# Tuning a helical minibinder against a Bacteroidaceae DUF3244 protein

The target was a DUF3244 domain-containing protein from Bacteroidaceae. Its site comprised a largely hydrophobic N-terminal helical segment, a face of β-strands with exposed aromatic and methionine side chains, and the neighbouring loops.

Target sequence: MKTKLITLLCVLMSISFCFAQSKDEIEMIKVIKQEGNVVPSSLMEEPRAFLHQPWLSVSLPESKEAVISVQNQLNGRIVYQQAYFHVQGMMIDLSGMPAGTYQLRIEMDGTVYTGTFRL

The starting design was an 81-residue minibinder with two helices: SEEEDEAMAEVIIKAKKFKQMREIYLEAKEEYEEVEEEQAGQGETEELRVERMYHILVYNNLIKLGKDLIQTIKELLILLN

All structures and effects on binding came from a computer model and its rating of the interface, not from experiments. A script chose the substitutions, and each mutant was built on and compared with the parent sequence, meaning the best design up to that point. Below, target residues are labelled as such, and all others belong to the binder.

## The middle of both helices

Mutant 1 combined p.Lys19Arg, p.Glu27Gln and p.Leu62Arg. In helix 1, Lys19 had hydrogen-bonded to the backbone of target Ser14, and Glu27 to target His52. Leu62, in helix 2, had no lasting contact.

The mutant came out ahead in the prediction and became the parent sequence. Arg19 packed against target Ile15 and bonded to its backbone, Gln27 rested on target His52, and Arg62 found no partner. Arginine's longer reach may have helped, although its effect was not isolated.

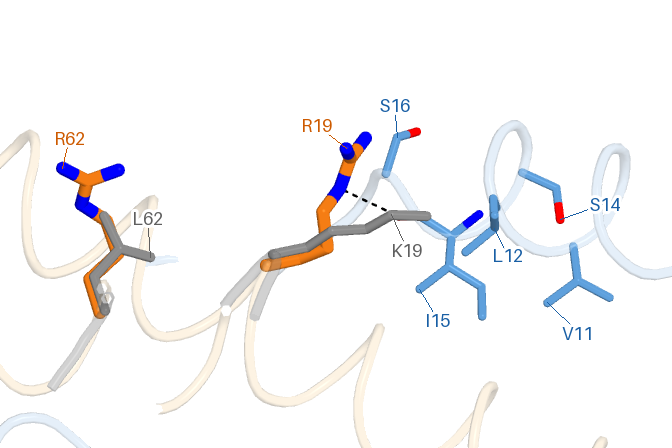
p.Lys19Arg and p.Leu62Arg with target Ser14 and Ile15, showing old side chains in gray, new ones in orange and target residues in blue. The close-ups each come from a single predicted structure, whose polar contacts are dashed; a bond that most other predictions lack is treated as absent in the text.

Mutant 2 carried p.Arg49Glu, p.Val58Ala and p.Tyr59Lys, all in helix 2. Arg49 had formed a salt bridge with target Glu45, Val58 had touched target Met91, and Tyr59 had no persistent partner. It scored far below the parent sequence. The model could not place the binder reliably, leaving no contacts to show which substitution was responsible.

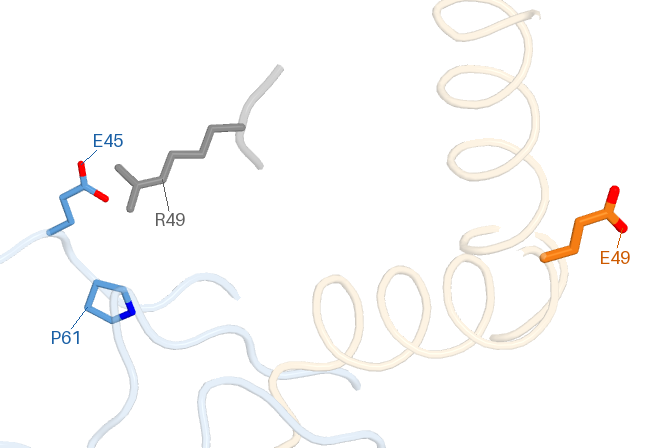
p.Arg49Glu laid onto the parent pose, with target Glu45 and Pro61.

Mutant 3 introduced p.Gln20Tyr, p.Ile24His and p.Glu51Tyr. Gln20 had lain against target Cys18 and Ile24 against target His52 and Trp55, while Glu51 had paired with target Lys23.

The set was predicted to be strongly deleterious. Tyr20 and His24 both contacted target Ala20 and Trp55, and His24 added backbone hydrogen bonds, but Tyr51 only grazed target Lys23. The added contacts perhaps could not repay the loss of that salt bridge and of an aliphatic partner for the target's rings.

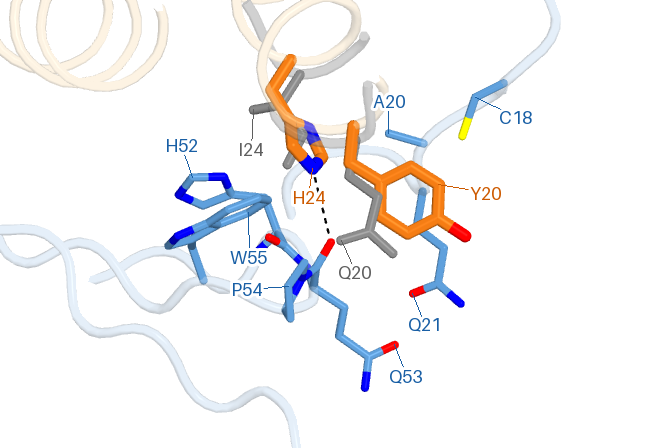
p.Ile24His and p.Gln20Tyr with target Cys18, Ala20, His52 and Trp55.

In mutant 4, the substitutions were p.Gln20Asn, p.Glu23Lys and p.Tyr54Leu. Gln20 had touched target Cys18, Glu23 had brushed target Ala20, and Tyr54 had spanned target Lys23, Phe50 and Ser57. This one came out far behind, with no dependable binding mode. Leucine may have been unable to cover the surface that the flat tyrosine ring had, though the helix 1 changes could also have contributed.

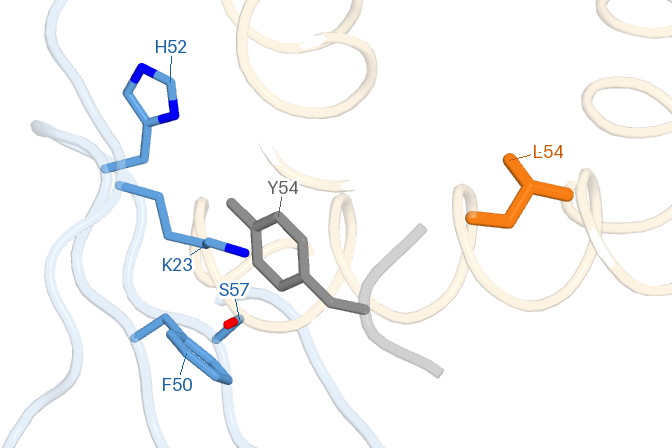
p.Tyr54Leu superimposed on the parent pose, with target Lys23, Phe50, His52 and Ser57.

## Around target Arg48 and Phe50

Mutant 5 brought together p.Met8Leu, p.Arg19Gly and p.Val50Tyr. Met8 had contacted target Leu8, Arg19 had held target Ile15, and Val50 had sat against target Arg48 and Phe50.

It was inferior by the score. The new leucine touched target Lys4 and Thr7, Gly19 made only glancing contacts, and Tyr50 lay on target Arg48 and Ser59. Neither Tyr50 nor Tyr54 now packed against target Phe50, suggesting that the larger side chain had disturbed this patch. Glycine may also have weakened helix 1.

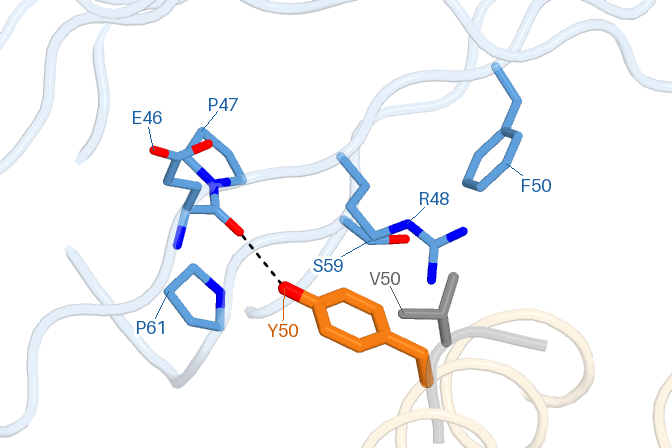
p.Val50Tyr with target Arg48, Phe50 and Ser59.

Mutant 6 contained p.Asp5Tyr, p.Val50Pro and p.Val58Thr. Asp5 had paired with target Lys4, Val50 had covered target Arg48 and Phe50, and Val58 had met target Met91. The prediction put it far behind the parent sequence.

Thr58 kept its contact, but Tyr5 had none and Pro50 retained only target Arg48. The salt bridges from Glu46 and Glu51 also disappeared. Proline lacks the backbone NH needed for helical hydrogen bonding, so distortion of helix 2 was a plausible cause.

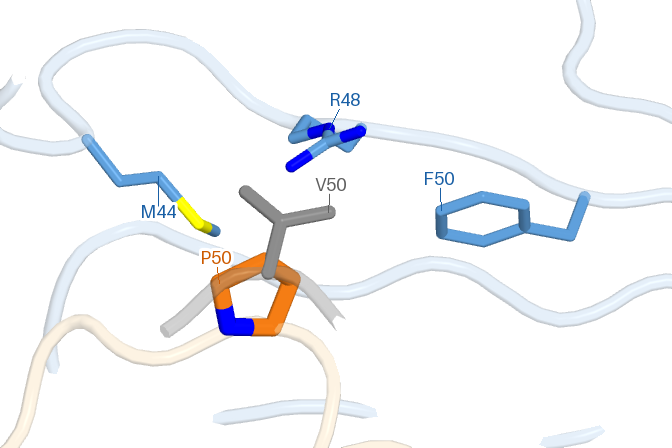
p.Val50Pro with target Met44, Arg48 and Phe50.

## The two N termini and target Trp55

Mutant 7 paired p.Ser1Ala with p.Asp5Asn. Ser1 had skimmed target Lys4, the salt-bridge partner of Asp5. The pair was predicted to be neutral and was not kept. Neither new residue held a steady contact, so that bridge appeared dispensable, as ion pairs exposed to water often are.

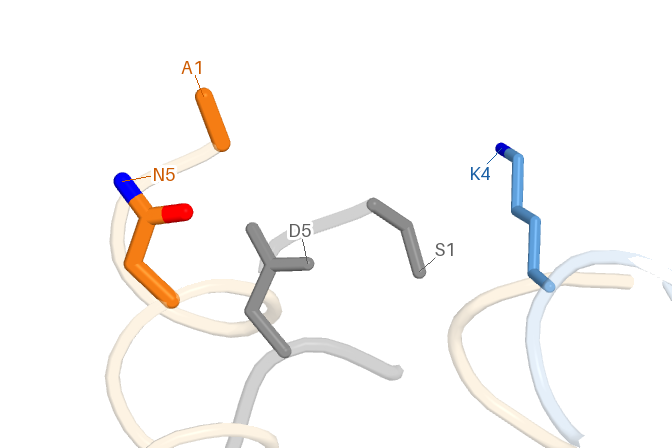
p.Asp5Asn and p.Ser1Ala with target Lys4.

Mutant 8 consisted of p.Met8Trp and p.Glu46Lys. Met8 had leaned on target Leu8, while Glu46 had bridged to target Arg48 close to the like charge of target Glu45. It scored about level with the parent sequence, which stayed in place. Neither replacement engaged the target, and Glu4 lost target Lys4. These contacts probably contributed little, or relief of the repulsion offset their loss.

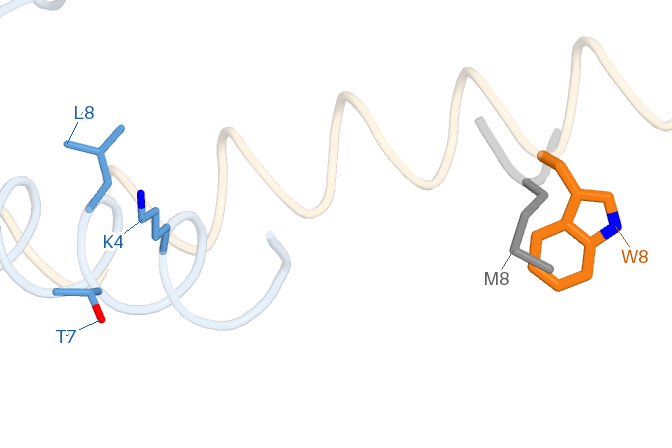
p.Met8Trp with target Lys4, Thr7 and Leu8.

Mutant 9 added aromatic rings through p.Glu4Trp, p.Val11Tyr and p.Asn61Tyr. Glu4 had paired with target Lys4, Val11 had touched target Leu8, and Asn61, on helix 2, had rested on target Trp55 and Met91. By the score it was greatly inferior. No trustworthy complex emerged, so crowding by the larger side chains remained only a guess.

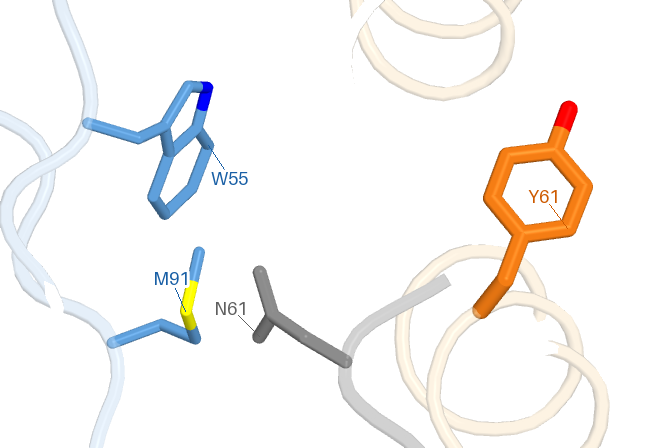
p.Asn61Tyr placed on the parent pose, with target Trp55 and Met91.

## The target loops flanking the strands

Mutant 10 carried p.Arg49Glu and p.Met53Asn. Arg49 had been paired with target Glu45, and Met53 had lain against target Gln88. It scored above the parent sequence, and both substitutions were carried forward.

Glu49 hydrogen-bonded to target Ser42 and the backbone of target Leu43 and Met44, while Asn53 made only faint contacts. Glu44 and Glu46 also settled against target Leu43, and Gln20 bonded to target Trp55. A carboxylate suits a loop's exposed backbone NH groups, which may explain the gain. Since mutant 2 had also contained p.Arg49Glu, its result probably depended on the accompanying substitutions.

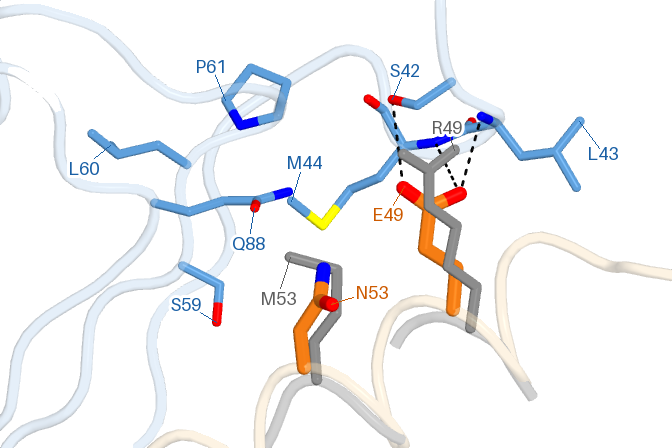
p.Arg49Glu and p.Met53Asn with target Ser42, Leu43, Met44 and Gln88.

Mutant 11 combined p.Arg19Ser, p.Gln27Trp and p.Leu77Phe. Arg19 had bonded to the backbone of target Leu12 and Ile15. Gln27 had lightly touched target Gln21, Ser22 and His52, and Leu77 had just reached target Leu5.

It came out behind in the prediction. Ser19 touched target Phe17 without the backbone bonds, and Phe77 stayed marginal. Trp27 spread over target Gln21 to Lys23 and His52, while Glu31 lost its bridge to target Lys23. Losing arginine's hydrogen bonds may have outweighed the extra packing.

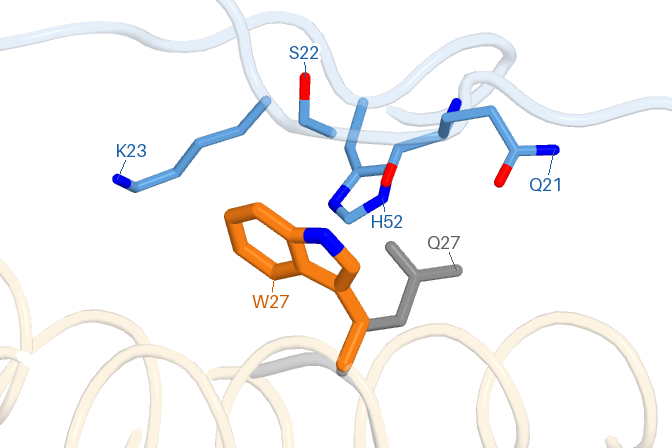
p.Gln27Trp with target Gln21, Ser22, Lys23 and His52.

In mutant 12, p.Arg19Phe, p.Glu49Arg and p.Val58Ala replaced residues that had engaged target Leu12 and Ile15, target Ser42 to Met44, and target Met91, respectively. The combination was predicted to be deleterious. Phe19 and Ala58 preserved packing, and Arg49 returned to target Glu45. The hydrogen bonds from positions 19 and 49 were gone, which seemed the likeliest cost.

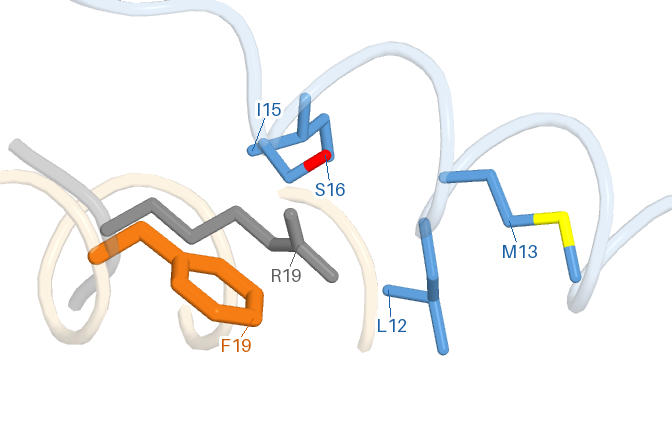
p.Arg19Phe with target Leu12, Met13, Ile15 and Ser16.

Mutant 13 introduced p.Glu31Asp, p.Glu49Gln and p.Leu77Ser. Glu31 had paired with target Lys23, Glu49 had held target Ser42 to Met44, and Leu77 had grazed target Leu5. The score was essentially unchanged, and the parent sequence was retained.

Asp31 kept the salt bridge, Ser77 had no stable contact, and Gln49 still bonded to the backbone of target Leu43 and Met44. This suggested that hydrogen bonding mattered more than negative charge at position 49.

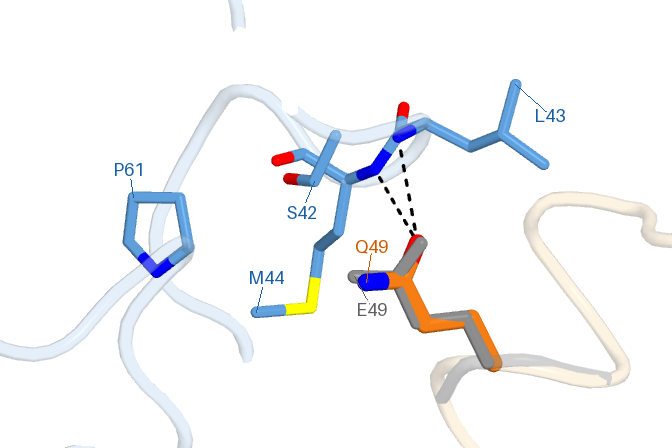
p.Glu49Gln with target Ser42, Leu43 and Met44.

## Helix 2 and the loop leading into it

Mutant 14 contained p.Glu46Asp, p.Leu57Asp and p.Leu65Arg. Glu46 had contacted target Leu43, Met44 and Arg48, Leu57 had lain along target Gly89 to Met91, and Leu65 had met target Trp55. It scored far below the parent sequence, and the model gave no reliable placement. Burying a charge is costly, so charged replacements for the leucines probably suited this nonpolar surface poorly.

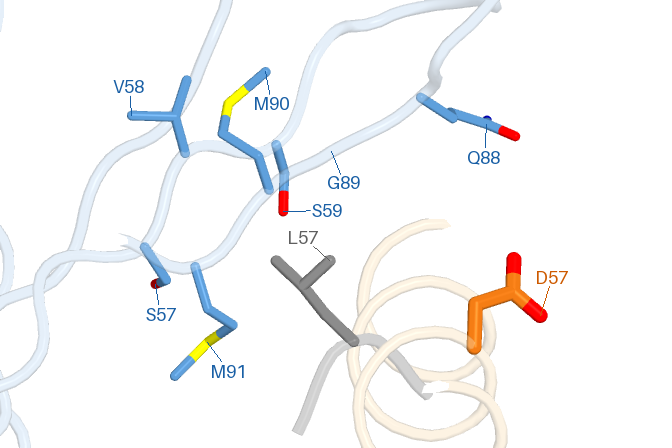
p.Leu57Asp overlaid on the parent pose, with target Gly89, Met90 and Met91.

Mutant 15 comprised p.Thr45Ile, p.Val50Thr and p.Asn81Met. Thr45, in the connecting loop, had brushed target Leu43, Val50 had nestled among target Met44, Arg48 and Phe50, and the terminal Asn81 had no regular partner.

These changes were predicted to be strongly deleterious. Ile45 packed against target Leu43, Thr50 hydrogen-bonded to target Arg48, and Met81 stayed free. However, Glu44 and Glu46 lost target Leu43, and Glu46 lost its salt bridge. The new interactions may have displaced a more favourable arrangement.

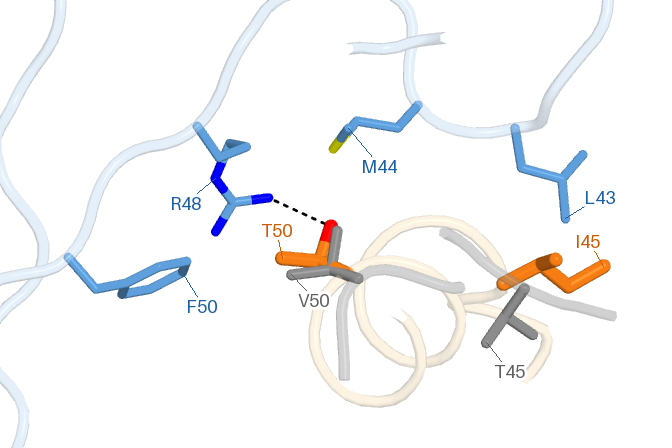
p.Val50Thr and p.Thr45Ile with target Leu43, Met44, Arg48 and Phe50.

Mutant 16 carried p.Glu4Asp, p.Ile12Val and p.Glu46Trp. Glu4 had paired with target Lys4, Ile12 had touched target Val11, and Glu46 had bridged to target Arg48 beside target Leu43 and Met44. It was inferior by the score. Asp4 and Val12 kept their partners, while Trp46 lay on target Leu43 and Arg48 without an ion pair. That bridge had seemed expendable in mutant 8, but perhaps mattered more once the target loop was engaged.

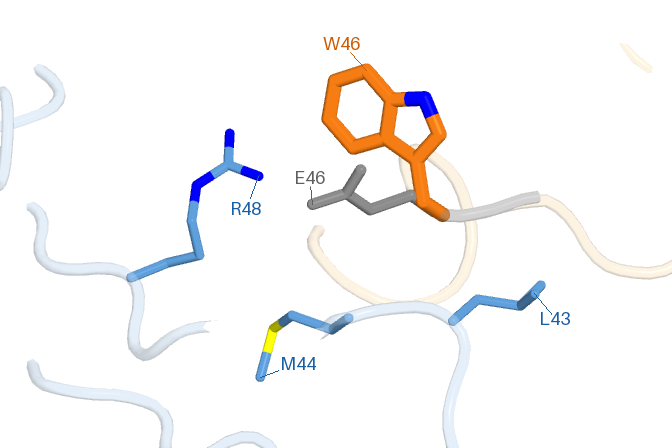
p.Glu46Trp with target Leu43, Met44 and Arg48.

## Around target Trp55 and Met91

Mutant 17 paired p.Met8Ile with p.Met21Gln. Met8 had contacted target Lys4 and Leu8, and Met21 had rested on target Trp55 and Met91. The mutant came out far behind in the prediction.

Ile8 kept both contacts, whereas Gln21 lost both and Gln20 lost its bond to target Trp55. Position 8 had tolerated tryptophan, so position 21 was the likelier cause: glutamine is about as long as methionine but much more polar.

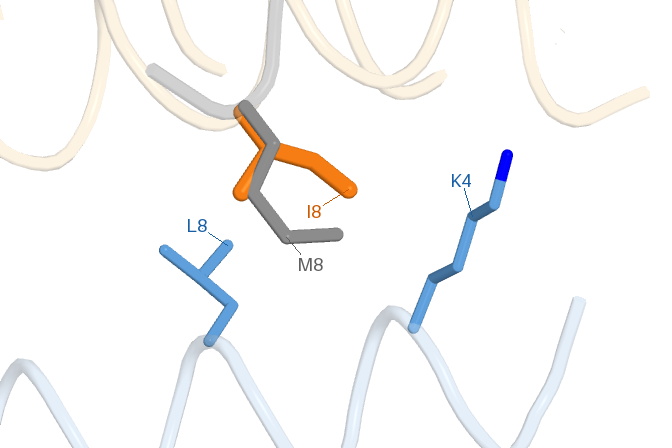
p.Met8Ile with target Lys4 and Leu8.

Mutant 18 combined p.Met21Val, p.Thr45Leu and p.Glu51Asp. Met21 had covered target Trp55 and Met91, Thr45 had skimmed target Leu43, and Glu51 had paired with target Lys23.

Its score fell far below that of the parent sequence, and the binder shifted on the target. Val21 still reached both partners, but Asp51 switched to target Arg48, and Glu44, Leu45 and Glu46 were off target Leu43. Shorter side chains at positions 21 and 51 may have forced the repositioning.

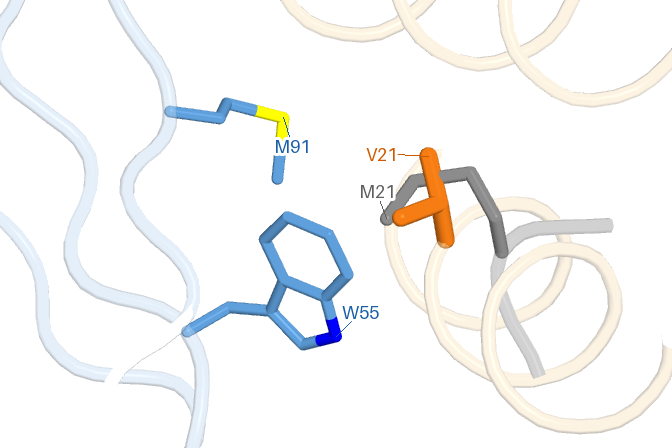
p.Met21Val with target Trp55 and Met91.

Mutant 19 introduced p.Lys16Glu, p.Glu34Lys and p.Val58Ala. Lys16 had leaned on target Ile15, Glu34 had no steady partner, and Val58 had touched target Met91. The set was predicted to be beneficial and was kept.

Glu16 and Lys34 made no lasting contacts, and Ala58 scarcely reached target Met91. Elsewhere, Phe18 gained target Ile15 while Val11 and Ile12 lost their packing, but the contacts did not clearly explain the gain. With Ala58 and Glu49 now tolerated together, p.Tyr59Lys became the main suspect in mutant 2, though it was never tested alone.

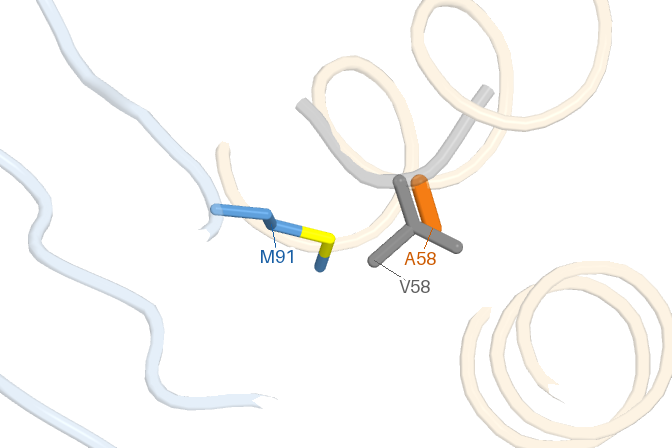
p.Val58Ala with target Met91.

## The whole interface

Mutant 19 was the best design overall, far superior to the start by the score. It carried p.Lys16Glu, p.Lys19Arg, p.Glu27Gln, p.Glu34Lys, p.Arg49Glu, p.Met53Asn, p.Val58Ala and p.Leu62Arg, and its interface was predicted with confidence.

Final sequence: SEEEDEAMAEVIIKAEKFRQMREIYLQAKEEYEKVEEEQAGQGETEELEVERNYHILAYNNRIKLGKDLIQTIKELLILLN

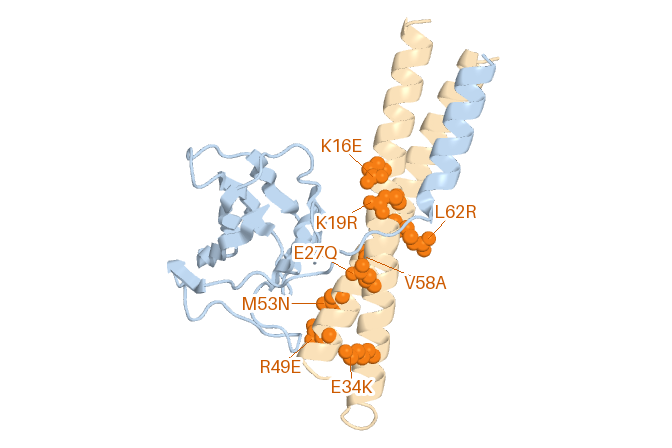
The final complex, with the target in pale blue, the binder in pale orange and side chains that differ from the start as orange spheres.

Because substitutions always came in groups, preferences at single positions remained inferences. The predictions favoured a hydrophobic centre, with Met21, Ile24, Leu57 and Leu65 over target Trp55 and Met91, and compact Val50 and aromatic Tyr54 over target Phe50. Around it, they favoured long polar side chains that reached the target backbone: arginine at 19, which ended up bonded to target Phe17, and glutamate or glutamine at 49. The best design also kept Glu46 and Glu51 opposite target Arg48 and Lys23.

The model tolerated changes at positions 1, 5, 8 and 77, and alanine at 58. It disfavoured mutants with polar or charged replacements in the hydrophobic centre, shorter side chains at 21 and 51, or proline, tyrosine or threonine at 50. Added aromatic bulk often made new contacts, but no mutant containing it came out ahead in predicted binding.